# A helical minibinder against FliJ

The starting design is a 93-residue minibinder that lays two helices against FliJ, a flagellar export protein from Pantoea. The structures and effects described here are a prediction model's expectations, and real binding may differ.

Target sequence: MNRPSLLVTLSQLRDLRARNVDALGSQLAQQQQQVRRYHSNIEALTRLGEISARMEPAQLGNLARYKTHLQRLVNGQRQAVQLAEQQQQVLQAQLLDEACKEKRFALMLAQQRDAQAQEAQRQQQALTDDCALQCWLRNRRQKA

Starting binder: MDMDEILDFFIEAAEKRFKLGEKLLEMGKELSKFDSMSPEQRKLFREYAKLYYEFFKLGKKIEPLIDEQEKYFDENQEELEEQLKELEKKIED

Structure prediction before any mutation:
């Protein structure tokens, strides 16, 4: 009978999708953490640029080189954020797709279990009805 | 040492250096108010000189970090520009 094999197959497919969801979720969380780190770096570098702008040039000697370097660092971090945010969008789409597949297989599994339970109940009812009929027929013969 | 670690050290050292710079500015303003040097004023001047030396040393620690970061940018400029152009295309689409 293919229904027990179908239940196992559907359960394995559901579990595979669940593992994929977990893996993508972990990757997304790691990417989100890196994005937060990049933003923290941008904030710190921007603050350094603002502080340096308030200092007199004669006290900082190479202020122009320092400010140019801070701009390059900020730009690099902003580029990293843009790339990481795009990768987040890809991971989110993949996660949604896998979650939808997991839900579909979970629904199919539930439907197959219900179908098997209904079939077993019909077979038991038929057996019970046959026993009742045989008892009724025996009682008719005994009156005779 | 990776670039994220170098950036961490740079930010830490730069923040310390600018805090010293602000303190040195305040001390310099106080020192400029005096026509002569009492024992108390000479103590303040010695403290200023000590902190200025620390400020100078932090600058010397930061210079090689900047050099490494500039080398990284120079060596990877073309690749970074390509990534930027591809990202701009994707954003417009």
């Amino acid at each position: 009978m293919n229904r027990p094999s179908l239940l196992v197959t559907l359960s394995q497919l559901r579990d595979l999708r669940a593992r994929n969801v977990d893996a993508l979720g972990s990757q997304l969380a790691q990417q989100q953490q890196q994005v937060r780190r990049y933003h923290s770096n941008i904030e710190a570098l921007t603050r350094l640029g603002e502080i340096s702008a308030r200092m007199e040039p004669a006290q900082l000697g190479n202020l122009a080189r320092y400010k140019t370097h801070l701009q390059r660092l900020v730009n690099g971090q902003r580029q990293a954020v843009q790339l990481a945010e795009q990768q987040q969008q890809v991971l989110q789409a993949q996660l949604l797709d896998e979650a939808c597949k997991e839900k579909r297989f979970a629904l199919m599994l539930a439907q197959q279990r219900d179908a098997q339970a209904q079939e077993a109940q019909r077979q038991q009812q038929a057996l019970t009805d046959d026993c009742a009929l045989q008892c009724w027929l025996r009682n008719r013969r005994q009156k005779a | 040492m990776d670039m994220d670690e170098i950036l961490d050290f740079f930010i830490e050292a730069a923040e310390k250096r600018f805090k010293l710079g602000e303190k040195l500015l305040e001390m310099g303003k106080e020192l400029s108010k005096f026509d002569s040097m009492s024992p108390e004023q000479r103590k303040l001047f010695r403290e200023y000189a000590k902190l200025y030396y620390e400020f100078f040393k932090l600058g010397k620690k930061i210079e090689p970090l900047i050099d490494e970061q500039e080398k990284y940018f120079d060596e990877n400029q073309e690749e970074l520009e390509e990534q930027l152009k591809e990202l701009e295309k994707k954003i417009e689409d």

On binder helix 1, Leu7, Phe10, Ile11, Ala14 and Phe18 cover a largely nonpolar surface that includes target Leu45, Leu48, Tyr66, Leu70 and Leu73. Binder Asp8 forms a salt bridge with target Arg37. On helix 2, Asp67 and Glu70 pair with target Arg65, and Asp74 with target Arg72.

Each round makes replacements in the working design, the best binder so far, and is compared with it. Residues belong to the binder unless marked as the target's.

## Helix 2 and the tail

Problem: Leu80 grazes target Gln79, while Lys90 and Ile91 make no lasting target contact. What follows from tryptophan in place of Leu80, proline in place of Lys90 and asparagine in place of Ile91?

Solution: Predicted binding is improved, and all three are kept. Trp80 lightly touches target Gly76 and Gln79, and the tail still makes no lasting contact. A broad ring may suit the space beside a glycine, but no single replacement can take the credit.

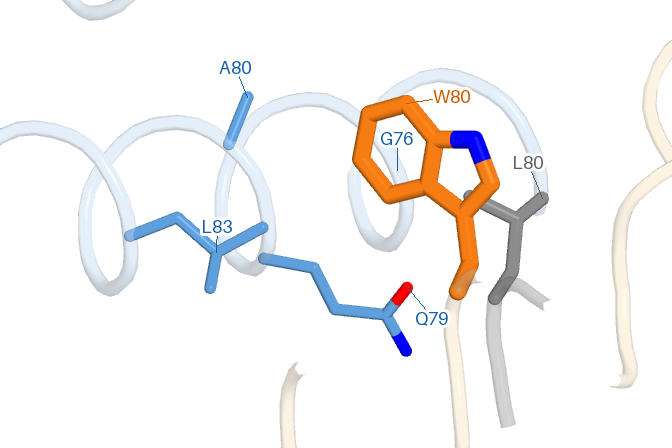
Tryptophan (orange) in place of Leu80 (gray), with target Gly76, Gln79, Ala80 and Leu83 in blue. Dashes in these pictures mark polar contacts in a single prediction; the text counts only contacts that most of the models share.

Problem: Ile66 rests against target Tyr66 and His69. How does methionine in place of Ile66 fare?

Solution: The replacement is predicted to strengthen binding and joins the working design. Met66 keeps both contacts and adds target Arg65, probably because its flexible, unbranched chain reaches farther. Arg17 also gains a hydrogen bond to target Tyr66.

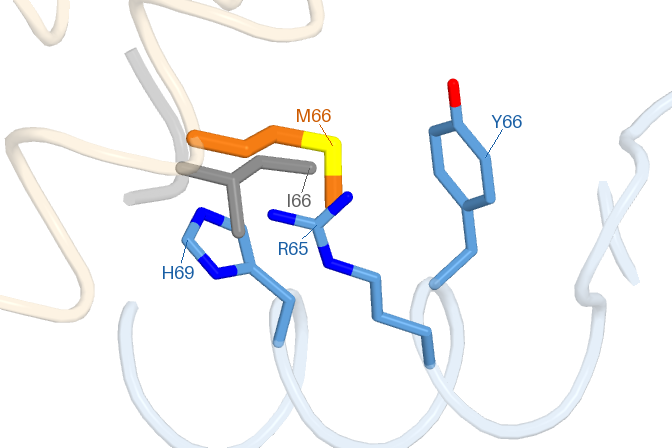
Methionine in place of Ile66, beside target Arg65, Tyr66 and His69.

Problem: Phe55 lies against target Met55 and Gln59, and Leu58 has no regular partner on the target. What about serine in place of Phe55 and tyrosine in place of Leu58?

Solution: The pair is computed to be favorable and is carried forward. Ser55 only brushes target Gln59, and Tyr58 has no regular partner either. Arg17, Phe18 and Leu25 gain contacts with target Leu60, Leu70 and Gln59 respectively, though other contacts fade. Helix 1 may be settling into a better position.

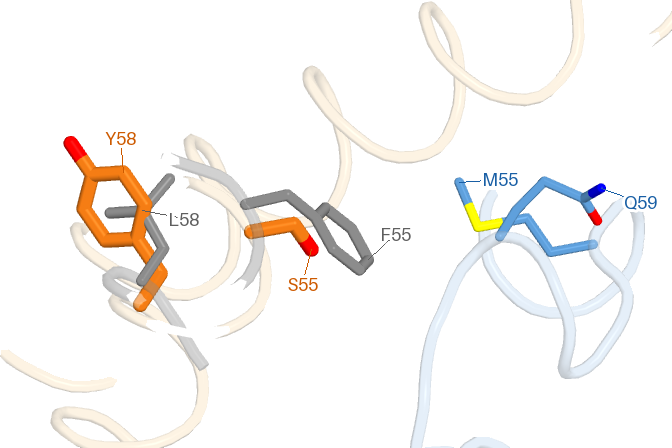
Serine in place of Phe55 and tyrosine in place of Leu58, with target Met55 and Gln59.

## Facing the target's arginines

Problem: Asp8 pairs with target Arg37, and Asp67 with target Arg65. What does glutamate in place of each do?

Solution: Predicted binding is greatly reduced, so both aspartates stay. Glu8 retains its salt bridge, but Glu67 hardly reaches target Arg65. The binder shifts, and Phe18 leaves target Tyr66 and Leu70. Side-chain length appears to matter even when charge is preserved.

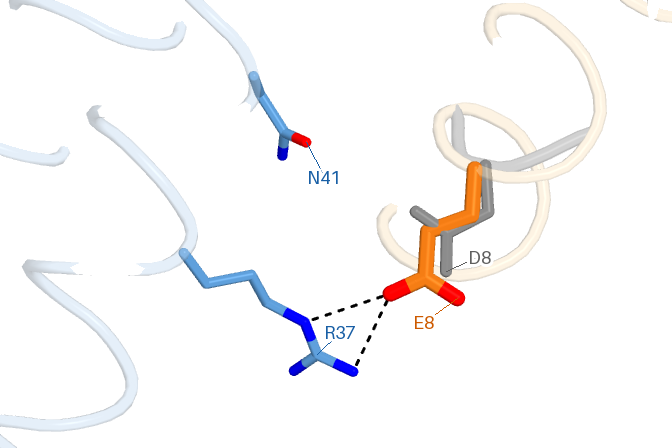
Glutamate in place of Asp8, near target Arg37 and Asn41.

Problem: Leu25 contacts target Gln59, Asp67 and Glu70 pair with target Arg65, and Glu70 also hydrogen-bonds to target His69. What happens with histidine in place of Leu25, lysine in place of Asp67 and leucine in place of Glu70?

Solution: This binder is far less likely to bind, by the model, and is dropped. No reliable placement on the target emerges. A likely cause is that target Arg65 loses both acidic partners and is offered a positive charge instead.

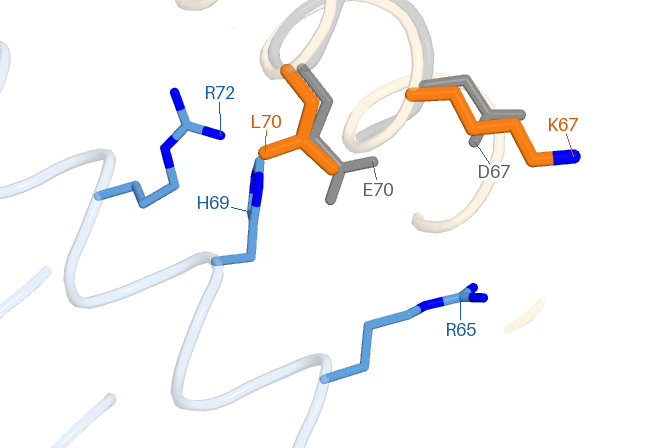
Leucine in place of Glu70 and lysine in place of Asp67, with target Arg65, His69 and Arg72.

Problem: Asp74 pairs with target Arg72, and Leu84 skims target Gln79 and Gln82. How do proline in place of Asp74 and methionine in place of Leu84 compare?

Solution: Predicted binding is essentially unchanged, and the working design stands. Neither new residue holds a target contact, which suggests that the bridge to target Arg72 is dispensable.

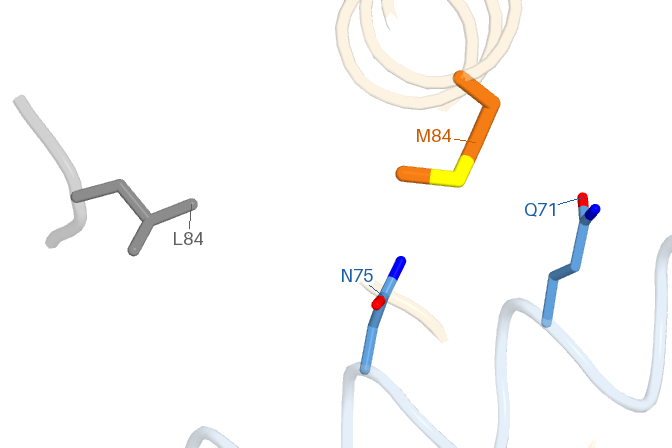
Methionine in place of Leu84, with the old binder overlaid on the new pose and target Gln71 and Asn75 shown.

## The nonpolar face and its borders

Problem: Leu7 nestles among target Asn41, Leu45, Leu73 and Gln77. Phe73 covers target Arg72 and Leu73, and Trp80 now lies on target Gly76 and hydrogen-bonds to target Gln79. What comes of aspartate in place of Leu7, tyrosine in place of Phe73 and leucine in place of Trp80?

Solution: The set is predicted to weaken binding sharply and is discarded. Asp7 hydrogen-bonds to target Gln77 but abandons both target leucines, Tyr73 meets target Leu73 and Gly76, and Leu80 makes only glancing contact. Putting a charge beside nonpolar residues is plausibly the main cost.

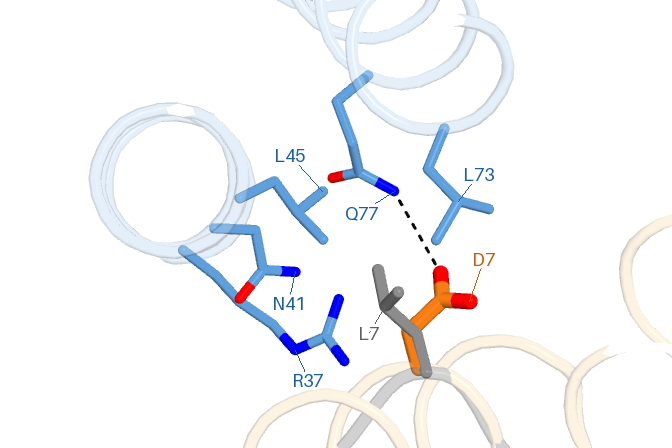
Aspartate in place of Leu7, with target Arg37, Asn41, Leu45, Leu73 and Gln77.

Problem: Asp8 pairs with target Arg37, and Met66 spans target Arg65, Tyr66 and His69. What is the effect of tyrosine in place of Asp8 and glutamate in place of Met66?

Solution: The binder is predicted to bind much more weakly, and neither is kept. Tyr8 finds no stable partner, Glu66 retains only target His69, and the binder moves. Losing a salt bridge and nonpolar cover together probably unseats it.

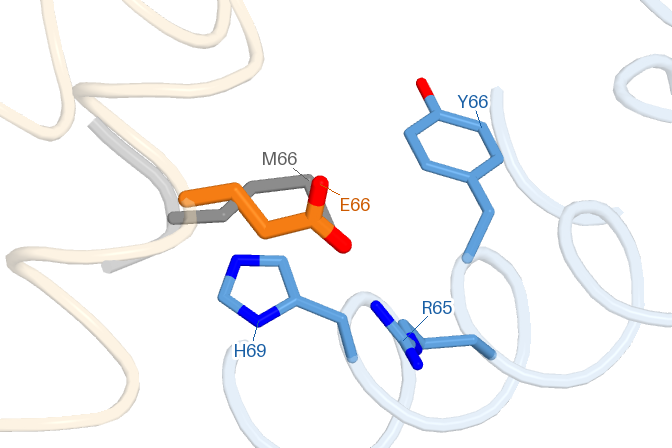
Glutamate in place of Met66, beside target Arg65, Tyr66 and His69.

Problem: Phe73 covers target Arg72 and Leu73, while Leu84 just reaches target Gln79 and Gln82. What about methionine in place of Phe73 and phenylalanine in place of Leu84?

Solution: The pair is computed to be about neutral and is not adopted. Met73 makes the same contacts, so a ring seems unnecessary there. Phe84 does not engage the target consistently.

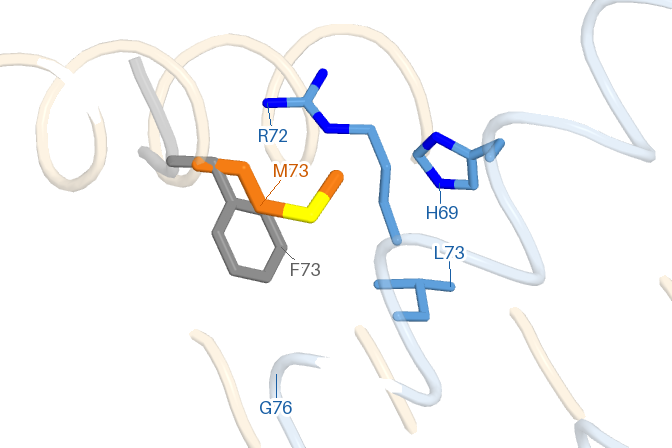
Methionine in place of Phe73, with target His69, Arg72, Leu73 and Gly76.

Problem: Phe10 sits among target Leu45, His69, Leu70 and Leu73, and Glu63 grazes target Asn62 and Arg65. How do tyrosine in place of Phe10 and aspartate in place of Glu63 fare?

Solution: Predicted binding stays about level, so the working design remains. Tyr10 preserves all of the ring's contacts, suggesting room for a hydroxyl. Asp63 forms a salt bridge with target Arg65, without evident net benefit.

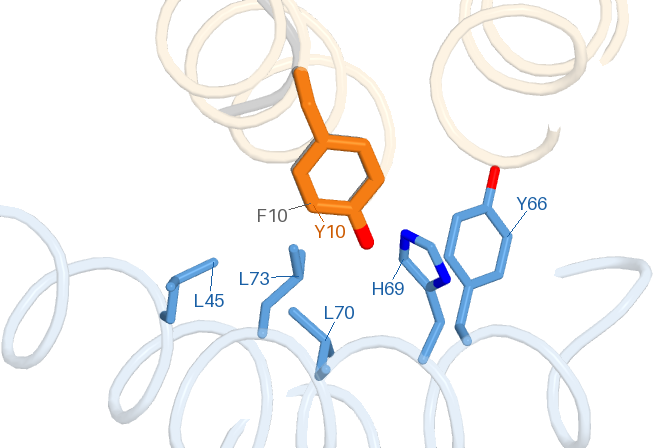
Tyrosine in place of Phe10, among target Leu45, Tyr66, His69, Leu70 and Leu73.

Problem: Leu7 reaches target Leu45 and Leu73, Ala14 touches target Leu48, and Leu25 meets target Gln59. What follows from isoleucine in place of Leu7, aspartate in place of Ala14 and phenylalanine in place of Leu25?

Solution: These are computed to be highly unfavorable and are set aside. Ile7 misses target Leu73, Asp14 adds a hydrogen bond to target Tyr66, and Phe25 loses contact. The binder shifts, pulling Phe10 off target Leu45, His69 and Leu70. A larger, charged residue at position 14 may disrupt the close fit.

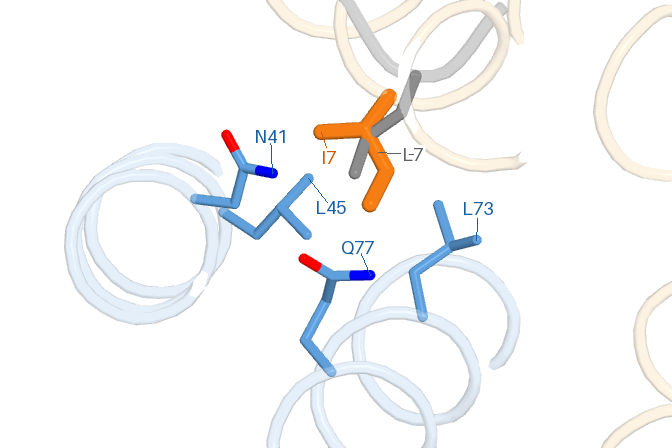
Isoleucine in place of Leu7, with target Asn41, Leu45, Leu73 and Gln77.

Problem: Asp4 hydrogen-bonds to target Gln34, Phe73 covers target Arg72 and Leu73, and Leu87 touches target Leu83. What happens with asparagine in place of Asp4, histidine in place of Phe73 and isoleucine in place of Leu87?

Solution: The binder is about as likely to bind, by the model, and the replacements are not retained. Asn4 rests on target Arg37, His73 keeps only target Arg72, and Ile87 loses contact. The Asp74 bridge disappears too, again suggesting a forgiving border.

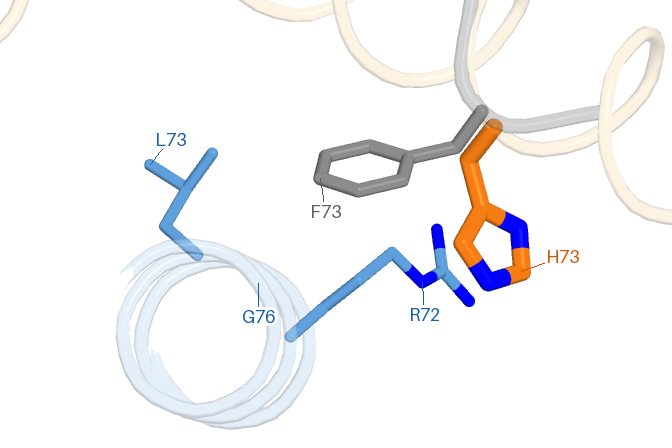
Histidine in place of Phe73, near target Arg72, Leu73 and Gly76.

Problem: Ala14 touches target Leu48. What does phenylalanine in place of Ala14 do alone?

Solution: It is predicted to weaken binding greatly, so alanine stays. Phe14 reaches target Tyr66, His69 and Leu70, while Phe10 loses target Leu45, His69 and Leu70. The new ring apparently crowds its neighbor out of the site.

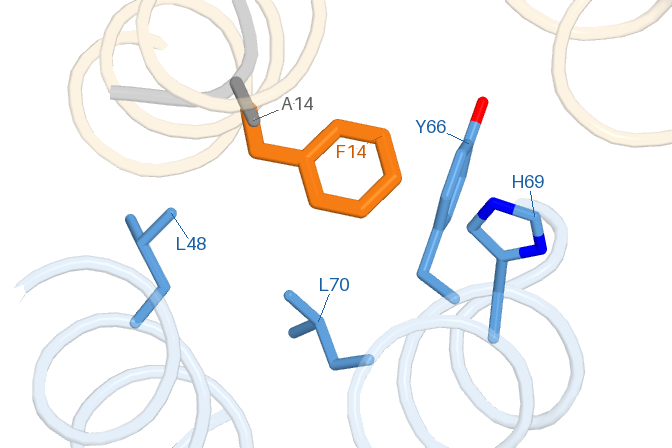
Phenylalanine in place of Ala14, with target Leu48, Tyr66, His69 and Leu70.

Problem: Leu7 fits among target Asn41, Leu45, Leu73 and Gln77, Ala14 meets target Leu48, and Glu63 skims target Asn62 and Arg65. What about phenylalanine in place of Leu7, glycine in place of Ala14 and leucine in place of Glu63?

Solution: Predicted binding is reduced, and the set is dropped. Phe7 loses target Asn41, Gly14 and Leu63 only brush the target, and Arg17 loses its hydrogen bond to target Tyr66. Glycine may leave a gap and loosen the helix, though its effect is not isolated.

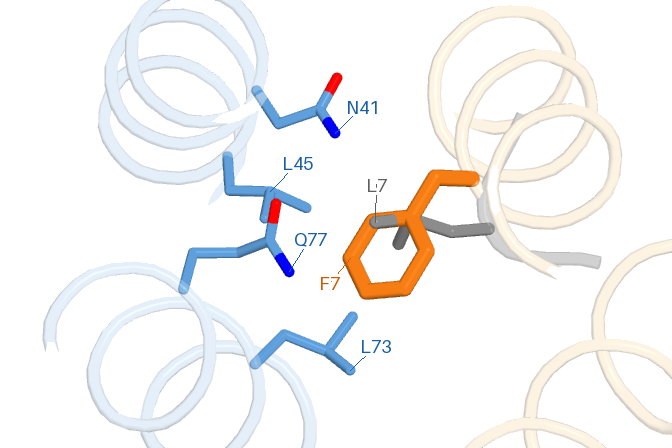
Phenylalanine in place of Leu7, with target Asn41, Leu45, Leu73 and Gln77.

## The outer edge of helix 2

Problem: Glu63 lightly touches target Asn62 and Arg65, as Leu84 does target Gln79 and Gln82. How do aspartate in place of Glu63 and isoleucine in place of Leu84 compare?

Solution: Predicted binding is much the same, and neither is adopted. Asp63 again pairs with target Arg65, and Ile84 leans on target Gln79. That arginine already has acidic partners, so another may add little.

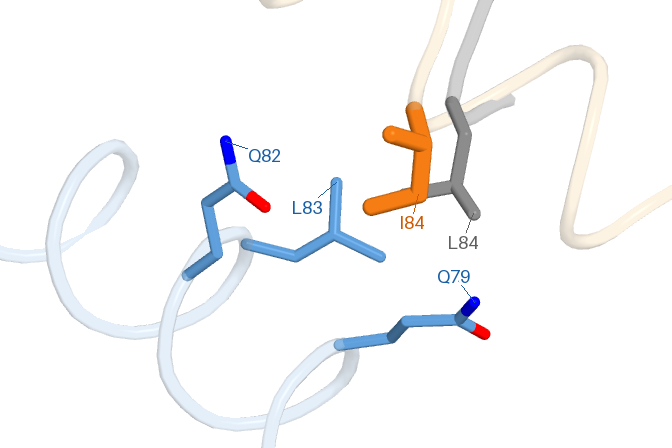
Isoleucine in place of Leu84, near target Gln79, Gln82 and Leu83.

Problem: Leu87 touches target Leu83. What comes of phenylalanine in place of Leu87?

Solution: The replacement is computed to make little difference, so leucine stays. Phe87 also reaches target Gln86, but this edge may be too exposed for extra contact to matter.

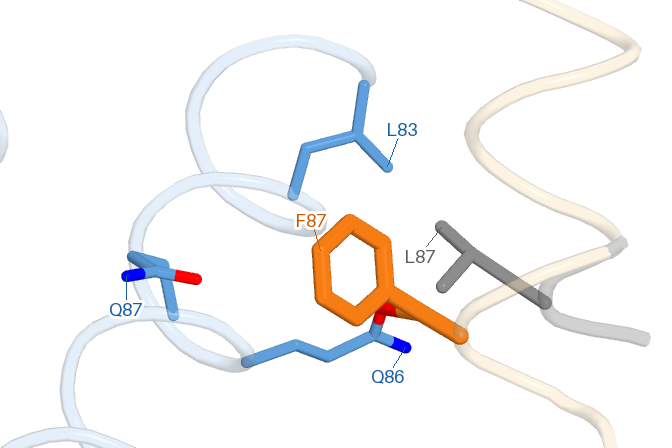
Phenylalanine in place of Leu87, with target Leu83, Gln86 and Gln87.

## What FliJ wants from a binder

The best design comes from the third round and carries Ser55, Tyr58, Met66, Trp80, Pro90 and Asn91. It is predicted to bind much more tightly than the start, with a confidently modelled interface.

Final binder: MDMDEILDFFIEAAEKRFKLGEKLLEMGKELSKFDSMSPEQRKLFREYAKLYYESFKYGKKIEPLMDEQEKYFDENQEEWEEQLKELEKPNED

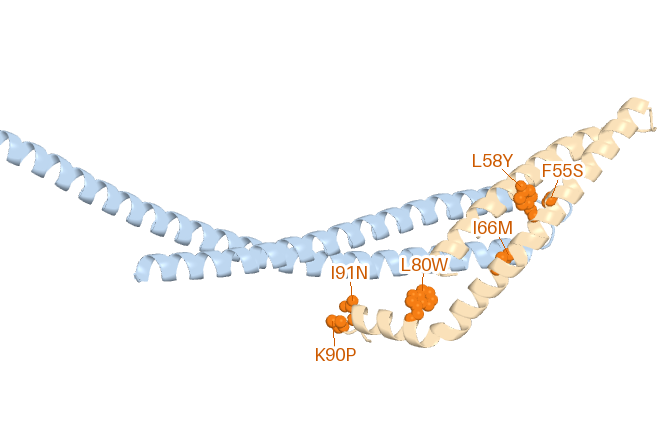
The final complex, with the target pale blue, the binder pale orange and side chains that differ from the start as orange spheres.

The predictions favor a close nonpolar fit along helix 1: leucine at 7, an aromatic ring at 10, alanine at 14, and Ile11 and Phe18 alongside, covering the target's leucines and Tyr66. On helix 2 they favor methionine at 66 and, less certainly, tryptophan at 80. Asp8 should face target Arg37, and Asp67 and Glu70 target Arg65. Positions 63, 73, 74, 84 and 87 appear more tolerant.

The clearest thing to avoid is bulk at position 14. Evidence from combined replacements also argues against charge at 7, 14 or 66, glycine at 14, and lengthening or removing the acids at 8 and 67, or removing the one at 70.